Client: The target is a DUF1854 domain-containing protein from Paenibacillus: MSNLVYLKQKGNRFSMSFRKEDSLHFEMGGLRYEKVKLVRTFPYSFLDQYISVRSETGEELMLISNLNVLDDASRAVVQEELKQLYMVPVIEQILSIRKQNAYYTWEVQTDFGRVTFTTENAHEHIHSIAPDRWIITDMDARKFLLADLGKLDAASKRYWQQIN

The starting minibinder is: MTRREFKRESIELAEELIEGKIDIDYFFKEFIKLDKAYRKNSNEEEREYIEALISILEKYKNGELPELNDKQIGELVISFMREVFN

Computed backbone of the complex, before any changes:
Amino acid sequence: MSNLVYLKQKGNRFSMSFRKEDSLHFEMGGLRYEKVKLVRTFPYSFLDQYISVRSETGEELMLISNLNVLDDASRAVVQEELKQLYMVPVIEQILSIRKQNAYYTWEVQTDFGRVTFTTENAHEHIHSIAPDRWIITDMDARKFLLADLGKLDAASKRYWQQIN
Amino acid sequence: MTRREFKRESIELAEELIEGKIDIDYFFKEFIKLDKAYRKNSNEEEREYIEALISILEKYKNGELPELNDKQIGELVISFMREVFN
Repeated sequence: MSNLVYLKQKGNRFSMSFRKEDSLHFEMGGLRYEKVKLVRTFPYSFLDQYISVRSETGEELMLISNLNVLDDASRAVVQEELKQLYMVPVIEQILSIRKQNAYYTWEVQTDFGRVTFTTENAHEHIHSIAPDRWIITDMDARKFLLADLGKLDAASKRYWQQIN
Repeated sequence: MTRREFKRESIELAEELIEGKIDIDYFFKEFIKLDKAYRKNSNEEEREYIEALISILEKYKNGELPELNDKQIGELVISFMREVFN
């Protein structure tokens, strides 16, 4: 059972800090915690908000409403840790989608590079999380984020329309 | 309770909160019932996410998130279900 004092408005005086060594270290109010884990409550939106800091034993030590309350060094450490934990390629361009029997083969450009993957014809592989924001899950359970459908080029939108 | 049922019922409950048909105290009580009904079918990763959401709900209920209102809380719950239980 946690007896943490909520420090949101007092963060500056009882500073929170993060440091990455062999594991993520968290310090708050003079107490030091090793091997802490971060949970992004909203993995695909509000990316810097509502970050849960959990102890080695799984207890929530702190819920950070927004990472901008952290000093620059700690924010960089946390953002790098979250980037490694939540590496989801963002689709920047759909180069092609080809139907092959019961499967679709996608060729996309992402922020992690060019990727080819397959999905089934079933709707369970393509999930809307907002009107223009989609998660695509391929046959290998890899996830790809279509962060803003409206910003895709015309060719990409035409490919998208063929399957949606 | 299945994963799909948990998602669906959580979203429906959040919609009632958004619509003003229920207040935050009733919402929280009913959400805890849904969580308990799903708990034995959840995995450890899901438990961590759900606990973080419950922490947000508890802080809101206790006045620790004064910038939010009931409608925004309901919208956050729906976003959570769509992203974590997609």

Consultant: Every structure and outcome here is a computed prediction, with no lab measurement behind it.

Client: Would L76G/S79I/F80Y strengthen how the binder grips the target?

Consultant: No, the predicted grip is far weaker. In the starting binder, Leu76, Ser79 and Phe80 all rest against target Phe42, and Leu76 also reaches target Phe46 and Tyr50. The variant cannot be placed reliably, so its contacts are unknown. Glycine plausibly strips cover from that aromatic patch and loosens helix 4, though any of the replacements could contribute.

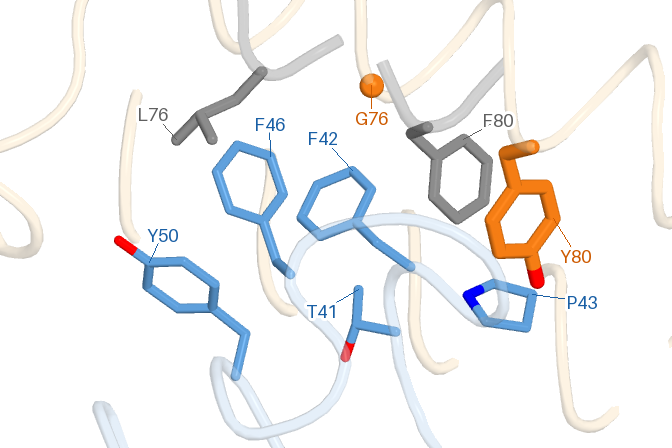
L76G/F80Y near target Thr41, Phe42, Phe46 and Tyr50, with old side chains gray, new ones orange and target residues blue. These views use one predicted model apiece and draw its polar contacts as dashes; the text counts only contacts that most of the models share.

Client: Is I56L/E83Q/N86L predicted to improve on the running best?

Consultant: Yes, it is a predicted improvement, and all three carry forward. Binder Leu56 meets target Phe42, Tyr50 and Leu63, as isoleucine does. Gln83 keeps glutamate's hydrogen bonds to the target's Tyr44 and Ser45 backbone and to Ser45 itself, and adds contact with Pro43. Binder Leu86 extends beyond target His127 to Ile135 and Lys143. That added nonpolar contact may help, but its share is not isolated.

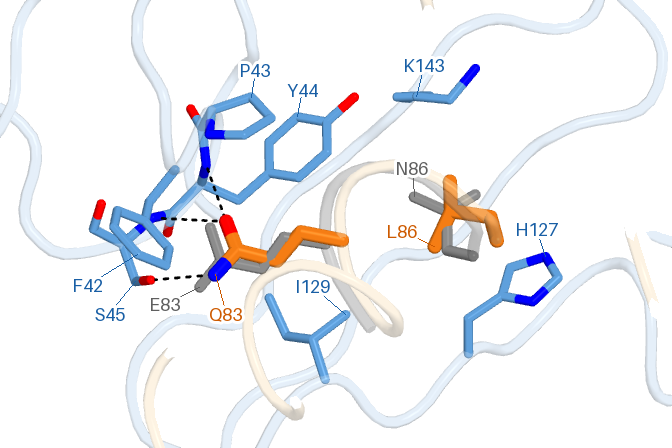
E83Q/N86L near target Pro43, Tyr44, Ser45, His127 and Lys143.

Client: Should E48D/L53F/L68A/Q83L go into the design?

Consultant: No, it is predicted to undermine binding severely. Binder Asp48 keeps the salt bridge to target Lys37 and Phe53 gains target Thr41 and Phe42, while Ala68 loses a faint touch on target Tyr50. Leu83 cannot make glutamine's side-chain hydrogen bonds and moves toward target His127 and Ile135 as the binder shifts. This suggests those bonds help fix its position.

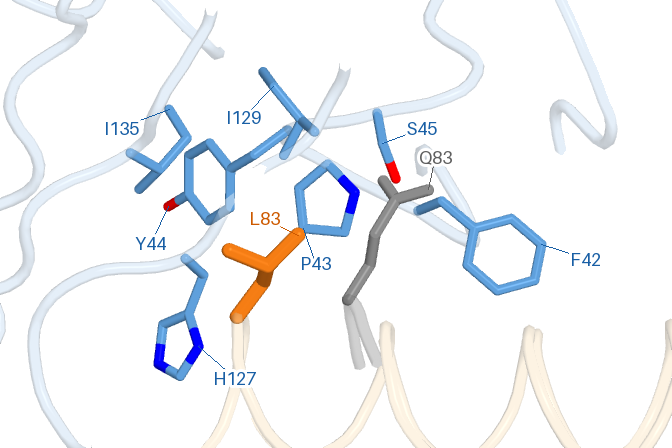
Q83L near target Tyr44, Ser45, His127, Ile129 and Ile135.

Client: What is your best estimate: does E48I/E51M/Q83F/V84T strengthen, weaken or preserve binding?

Consultant: It weakens it, by this prediction. Binder Phe83 retains only target Ile129, giving up the hydrogen bonds to the Tyr44 and Ser45 loop. Binder Ile48 trades a salt bridge with target Lys37 for contact with Val39, Met51 loses the bridge to target Arg54, and Thr84 stays on target Pro43. The lost loop bonds are a likely cost.

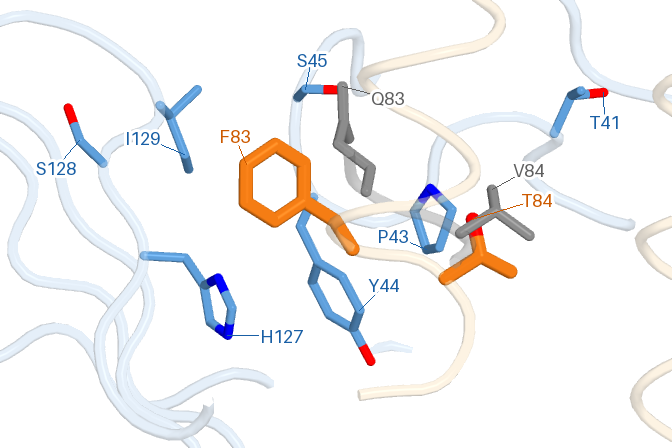
Q83F/V84T near target Pro43, Tyr44, Ser45 and Ile129.

Client: Is E51S/L76M/F80S bad news for binding?

Consultant: Yes, the prediction is bad news. Binder Ser80 still meets target Phe42 but lacks phenylalanine's reach to Thr41. Met76 exchanges target Phe46 for Tyr50, and Ser51 turns the salt bridge with target Arg54 into a hydrogen bond. Removing a large ring from a hydrophobic interface may be the main penalty.

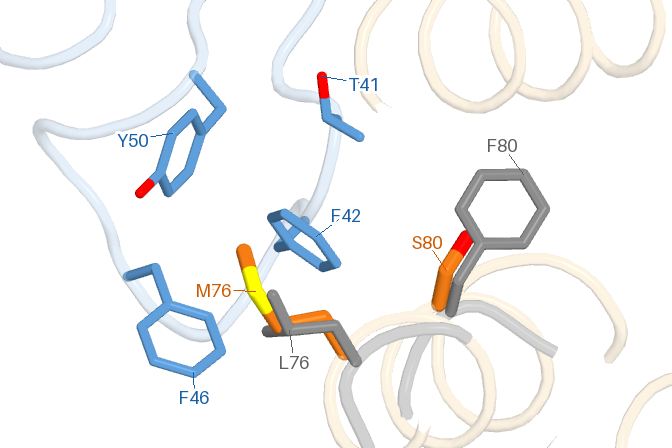
L76M/F80S near target Thr41, Phe42, Phe46 and Tyr50.

Client: Evaluate the effect of E48I/E51S/K59M/R82K on affinity.

Consultant: Predicted affinity increases, and this becomes the running best. Binder Ile48 gives up the salt bridge to target Lys37 to lie against Val39 and Arg54, with a backbone hydrogen bond to the latter. Binder Ser51 also hydrogen-bonds to that arginine, while Met59 and Lys82 keep their predecessors' target partners, Leu63 and Ile129. A less charged helix 3 may suit this partly nonpolar surface. E48I and E51S also appear in losing variants, so their companions matter.

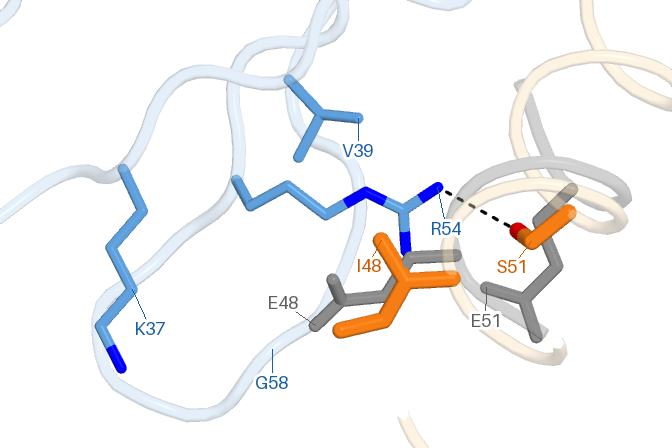
E48I/E51S near target Lys37, Val39 and Arg54.

Client: Would F80T/K82T/Q83W tighten the binder's grip?

Consultant: No, the modelled grip weakens greatly. Binder Thr80 loses target Phe42, and Thr82 moves from target Ile129 to His127. Trp83 touches target Pro43, Tyr44, Val88 and Lys143 without glutamine's hydrogen bonds. The binder shifts, and its Leu56 and Ser79 also leave target Phe42, so both the hydrophobic center and the polar anchor appear disturbed.

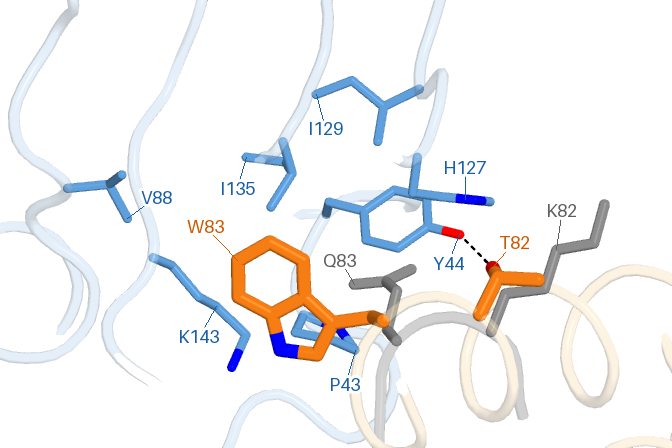
K82T/Q83W near target Pro43, Tyr44, Val88, His127 and Lys143.

Client: Is S51Q/A52L/L68N/L86K expected to beat the running best?

Consultant: No, it is a large predicted step backward. Binder Lys86 loses leucine's contact with target Ile135 and puts a positive charge near target Lys143, which probably repels it. Gln51 drops the bond to target Arg54, and Asn68 finds no lasting partner. Leu52 reaches target Val39 as well as Thr41, but may crowd its neighbors, since binder Ile48 and Tyr49 both lose hydrogen bonds.

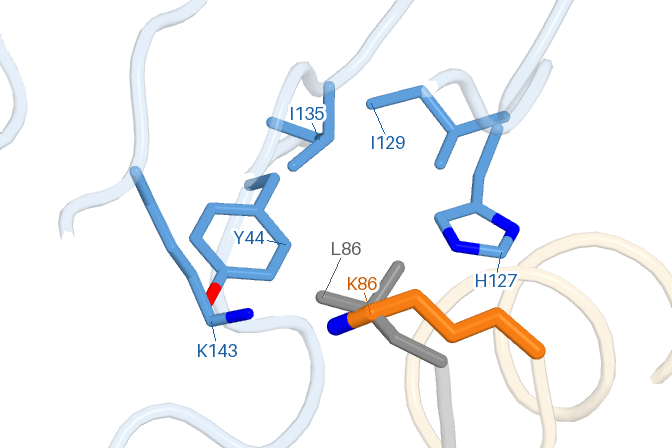
L86K near target His127, Ile135 and Lys143.

Client: Should I48E/S55T/M59K/Q83E be adopted?

Consultant: It is optional; predicted binding is about the same, and the running best stays. Binder Glu48 regains the salt bridge to target Lys37 but leaves Val39. Thr55 keeps the hydrogen bond to target Glu60 and, like binder Lys59, touches target Leu63. Glu83 makes the same contacts as glutamine, suggesting that shape and hydrogen bonding matter more there than charge.

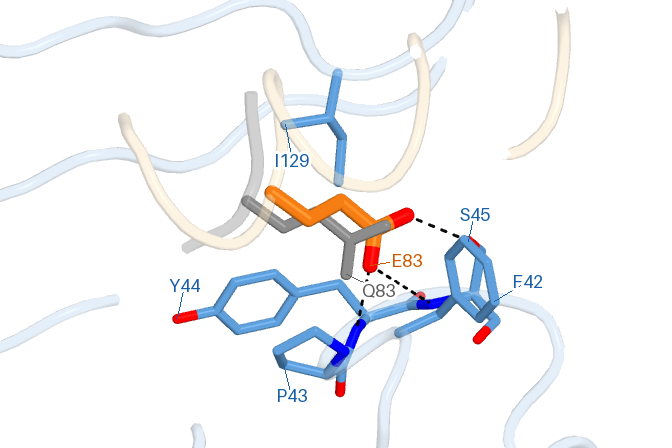
Q83E near target Phe42, Pro43, Tyr44, Ser45 and Ile129.

Client: By your estimate, does L53V/S55A/E64Q strengthen, weaken or preserve binding?

Consultant: It preserves it, as modelled, and is not carried forward. Binder Ala55 swaps the hydrogen bond to target Glu60 for contact with Leu63, while Ser51 switches from target Arg54 to Glu60, perhaps compensating. Binder Val53, like leucine, only grazes target Thr41. Gln64 gains a bond to the backbone of target Tyr6, with no net benefit apparent.

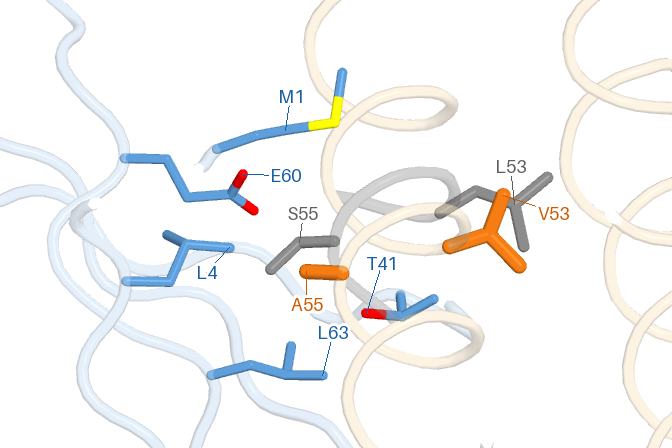
L53V/S55A near target Thr41, Glu60 and Leu63.

Client: Is I54Y/S55I/F80T/Q83M bad news for the binder?

Consultant: Yes, very bad news in the prediction. No dependable arrangement emerges, so I can only infer from the old contacts. Binder Ile54 has no regular partner, but the other replacements remove Ser55's hydroxyl from target Glu60, Phe80's ring from target Phe42, and Gln83's amide from target Tyr44 and Ser45. Methionine has roughly glutamine's length without its hydrogen-bonding ability.

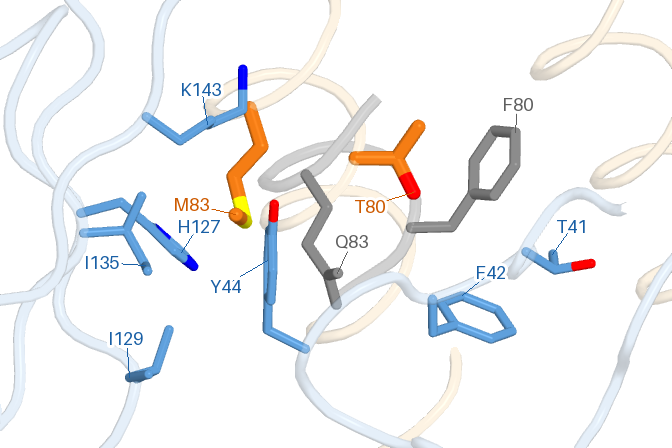
F80T/Q83M near target Thr41, Phe42, Tyr44 and Ile129.

Client: Evaluate what Y49K/A52D/K82Y/Q83M does to affinity.

Consultant: Computed affinity falls sharply, and the variant has no trustworthy placement. In the running best, Tyr49 covers target Val39, Thr41 and Pro43, Ala52 sits on target Thr41, and Lys82 leans on target Ile129. Burying charges at binder positions 49 and 52 is probably costly, and Met83 again lacks the amide that holds the target loop.

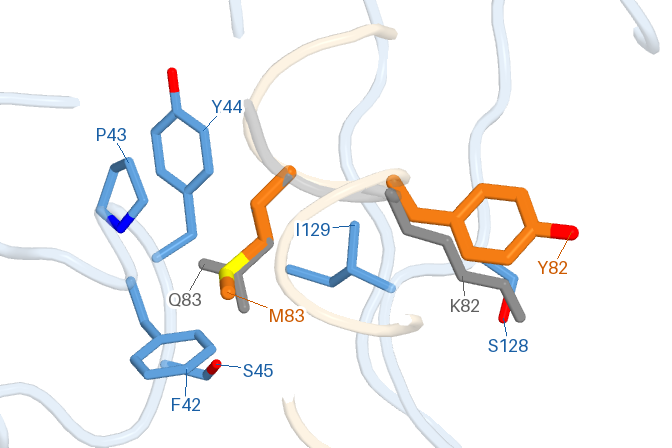
K82Y/Q83M laid onto the earlier design's pose, near target Tyr44, Ser45 and Ile129.

Client: Would M59E/L76W/S79G strengthen the grip?

Consultant: No, the predicted grip weakens. Binder Glu59 leaves target Leu63 for a salt bridge with Lys10, and Gly79 loses target Phe42. Trp76 meets the same target rings as leucine, Phe42, Phe46 and Tyr50, so its bulk brings no new partner. Reduced packing and a glycine within helix 4 could explain the decline.

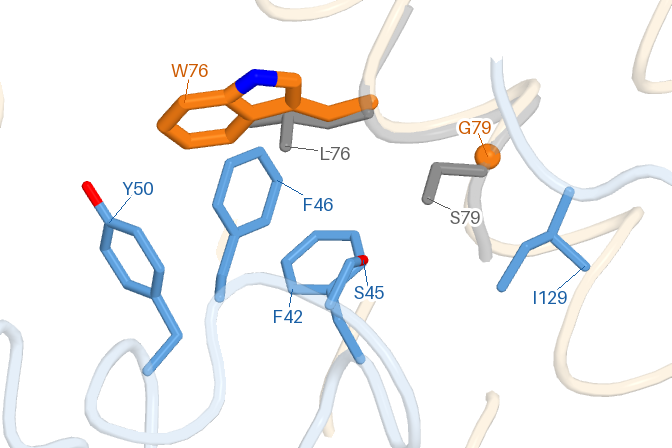
L76W/S79G near target Phe42, Phe46 and Tyr50.

Client: Is E64Q/L76M/V84Y predicted to be an improvement?

Consultant: No, it is a predicted step backward. Binder Met76 keeps leucine's partners, and Gln64 only brushes the target. Tyr84 stays on target Pro43 and adds a bond to the Arg40 backbone, but binder Tyr49 loses both its contact with target Pro43 and its bond to target Tyr86. The larger ring may compete for space.

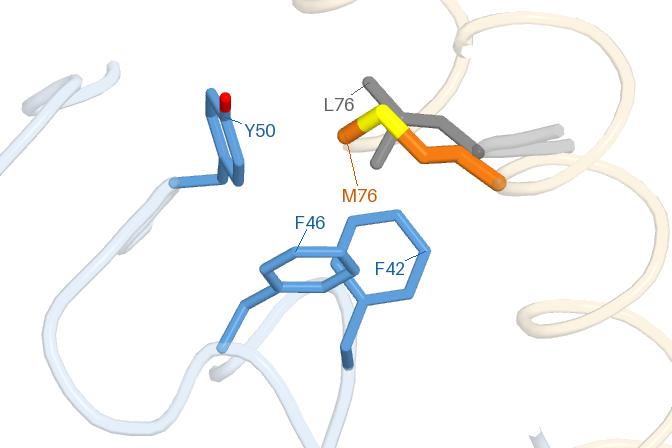
L76M near target Phe42, Phe46 and Tyr50.

Client: Should I54V/S55Y/L56R/L65Q go into the design?

Consultant: No, it is expected to undermine binding badly, and no reliable complex is predicted. Binder Leu56 normally nestles among target Phe42, Tyr50 and Leu63, with binder Leu65 also against Tyr50. Arginine and glutamine probably suit that greasy patch poorly, and tyrosine may not fit where Ser55 meets target Glu60. Binder position 54 has no stable contact to lose.

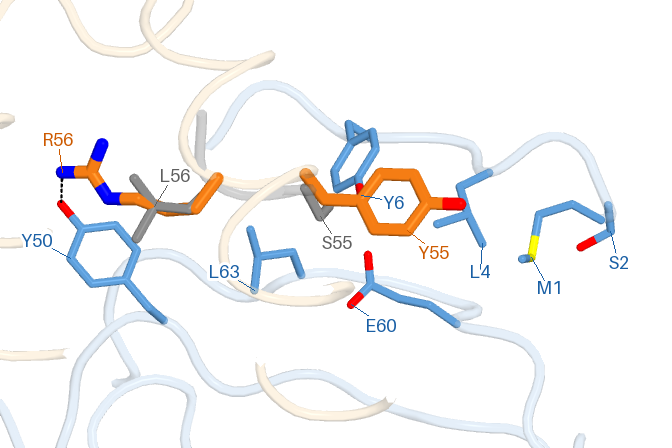
S55Y/L56R near target Tyr50, Glu60 and Leu63.

Client: Would you estimate that I48T/S51D/E58D/V84Q strengthens, weakens or preserves binding?

Consultant: It preserves predicted binding, so the running best stands. Binder Thr48 keeps target Val39 and the backbone bond to Arg54, Asp51 barely reaches that arginine, and Asp58 remains off the interface. Gln84 keeps target Pro43 and bonds to the Arg40 and Thr41 backbone. Binder Tyr49 loses the same contacts as in the V84Y round, so that loss alone may not explain the earlier decline.

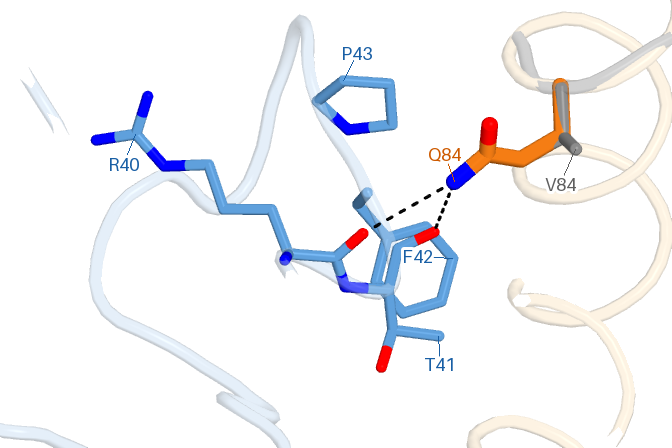
V84Q near target Arg40, Thr41, Phe42 and Pro43.

Client: Is Y49M/S55V/K82L bad news for binding?

Consultant: No, it is predicted to be neither good nor bad, and is not carried forward. Binder Met49 covers target Val39, Thr41 and Pro43 without tyrosine's bond to target Tyr86. Val55 replaces a hydrogen bond with packing against target Glu60 and Leu63, and Leu82 keeps target Ile129. The bonds to target Arg54 also disappear, suggesting that packing can stand in for these polar contacts.

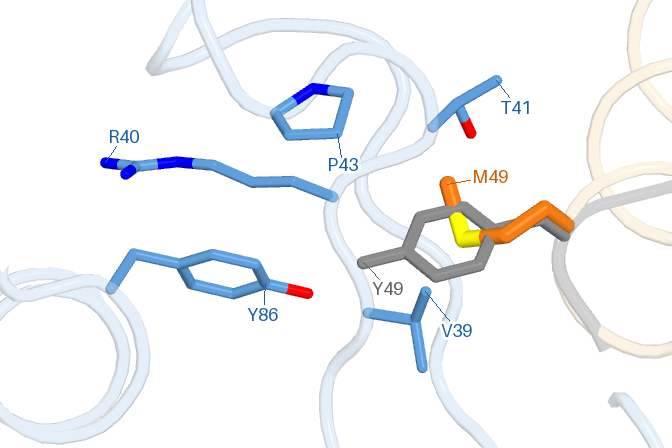
Y49M near target Val39, Thr41, Pro43 and Tyr86.

Client: Evaluate the effect of M59F/S79F/Q83H/L86R on affinity.

Consultant: Predicted affinity decreases greatly. Binder Phe59 adds target Leu7 and Met62, and Phe79 adds target Ser45 and Phe46. However, His83 abandons the target's Tyr44 and Ser45 loop, and Arg86 loses target Ile135 while bringing positive charge near Lys143. Extra aromatic contact apparently cannot offset those changes.

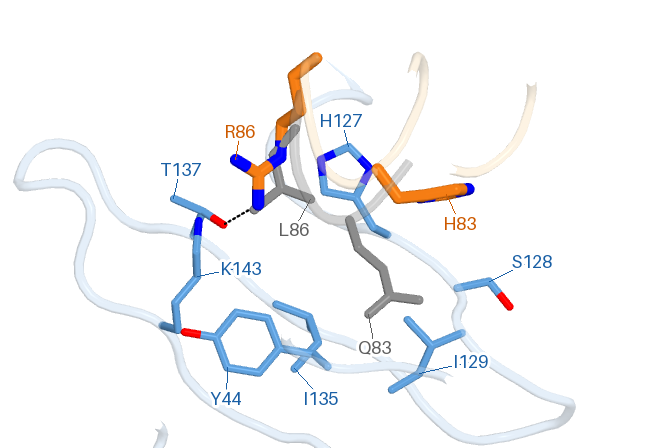
Q83H/L86R near target Tyr44, His127, Ser128, Ile135 and Lys143.

Client: Which design is best overall?

Consultant: The one combining I56L/E83Q/N86L with E48I/E51S/K59M/R82K. It has a confidently modelled interface and is predicted to be far better than the start: MTRREFKRESIELAEELIEGKIDIDYFFKEFIKLDKAYRKNSNEEERIYISALISLLEMYKNGELPELNDKQIGELVISFMKQVFL

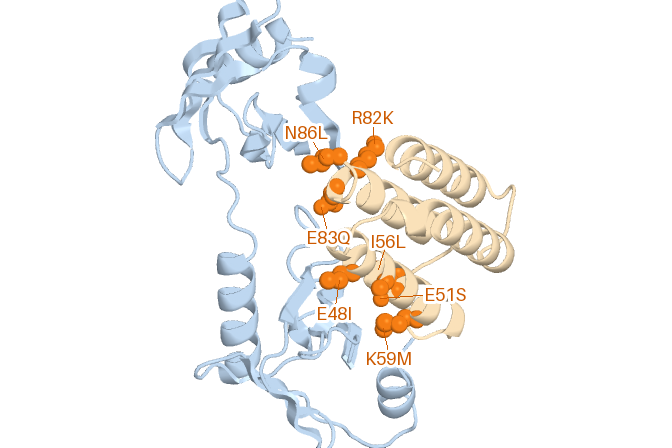
The final complex, with the target pale blue, the binder pale orange and side chains that differ from the start as orange spheres.

Client: What does this target want from a binder?

Consultant: The predictions favor hydrophobic cover over target Phe42, Phe46, Tyr50 and Leu63, supplied by binder Leu56, Leu65, Leu76 and Phe80, with a small Ser79 alongside. At binder position 83 they favor glutamine or glutamate, hydrogen-bonded to target Tyr44 and Ser45. They also favor binder Tyr49 or Met49 over target Val39 and Pro43, a compact Ala52 against target Thr41, and Leu86 beside target His127 and Ile135. Binder positions 48, 51, 55, 59, 82 and 84 tolerate some variety.

The predictions argue against shrinking binder Phe80, placing glycine in helix 4, putting nonpolar or aromatic residues at 83, charging 49, 52 or 56, and setting a positive residue at 86 next to target Lys143. Because every round combines replacements, each of these preferences remains an inference.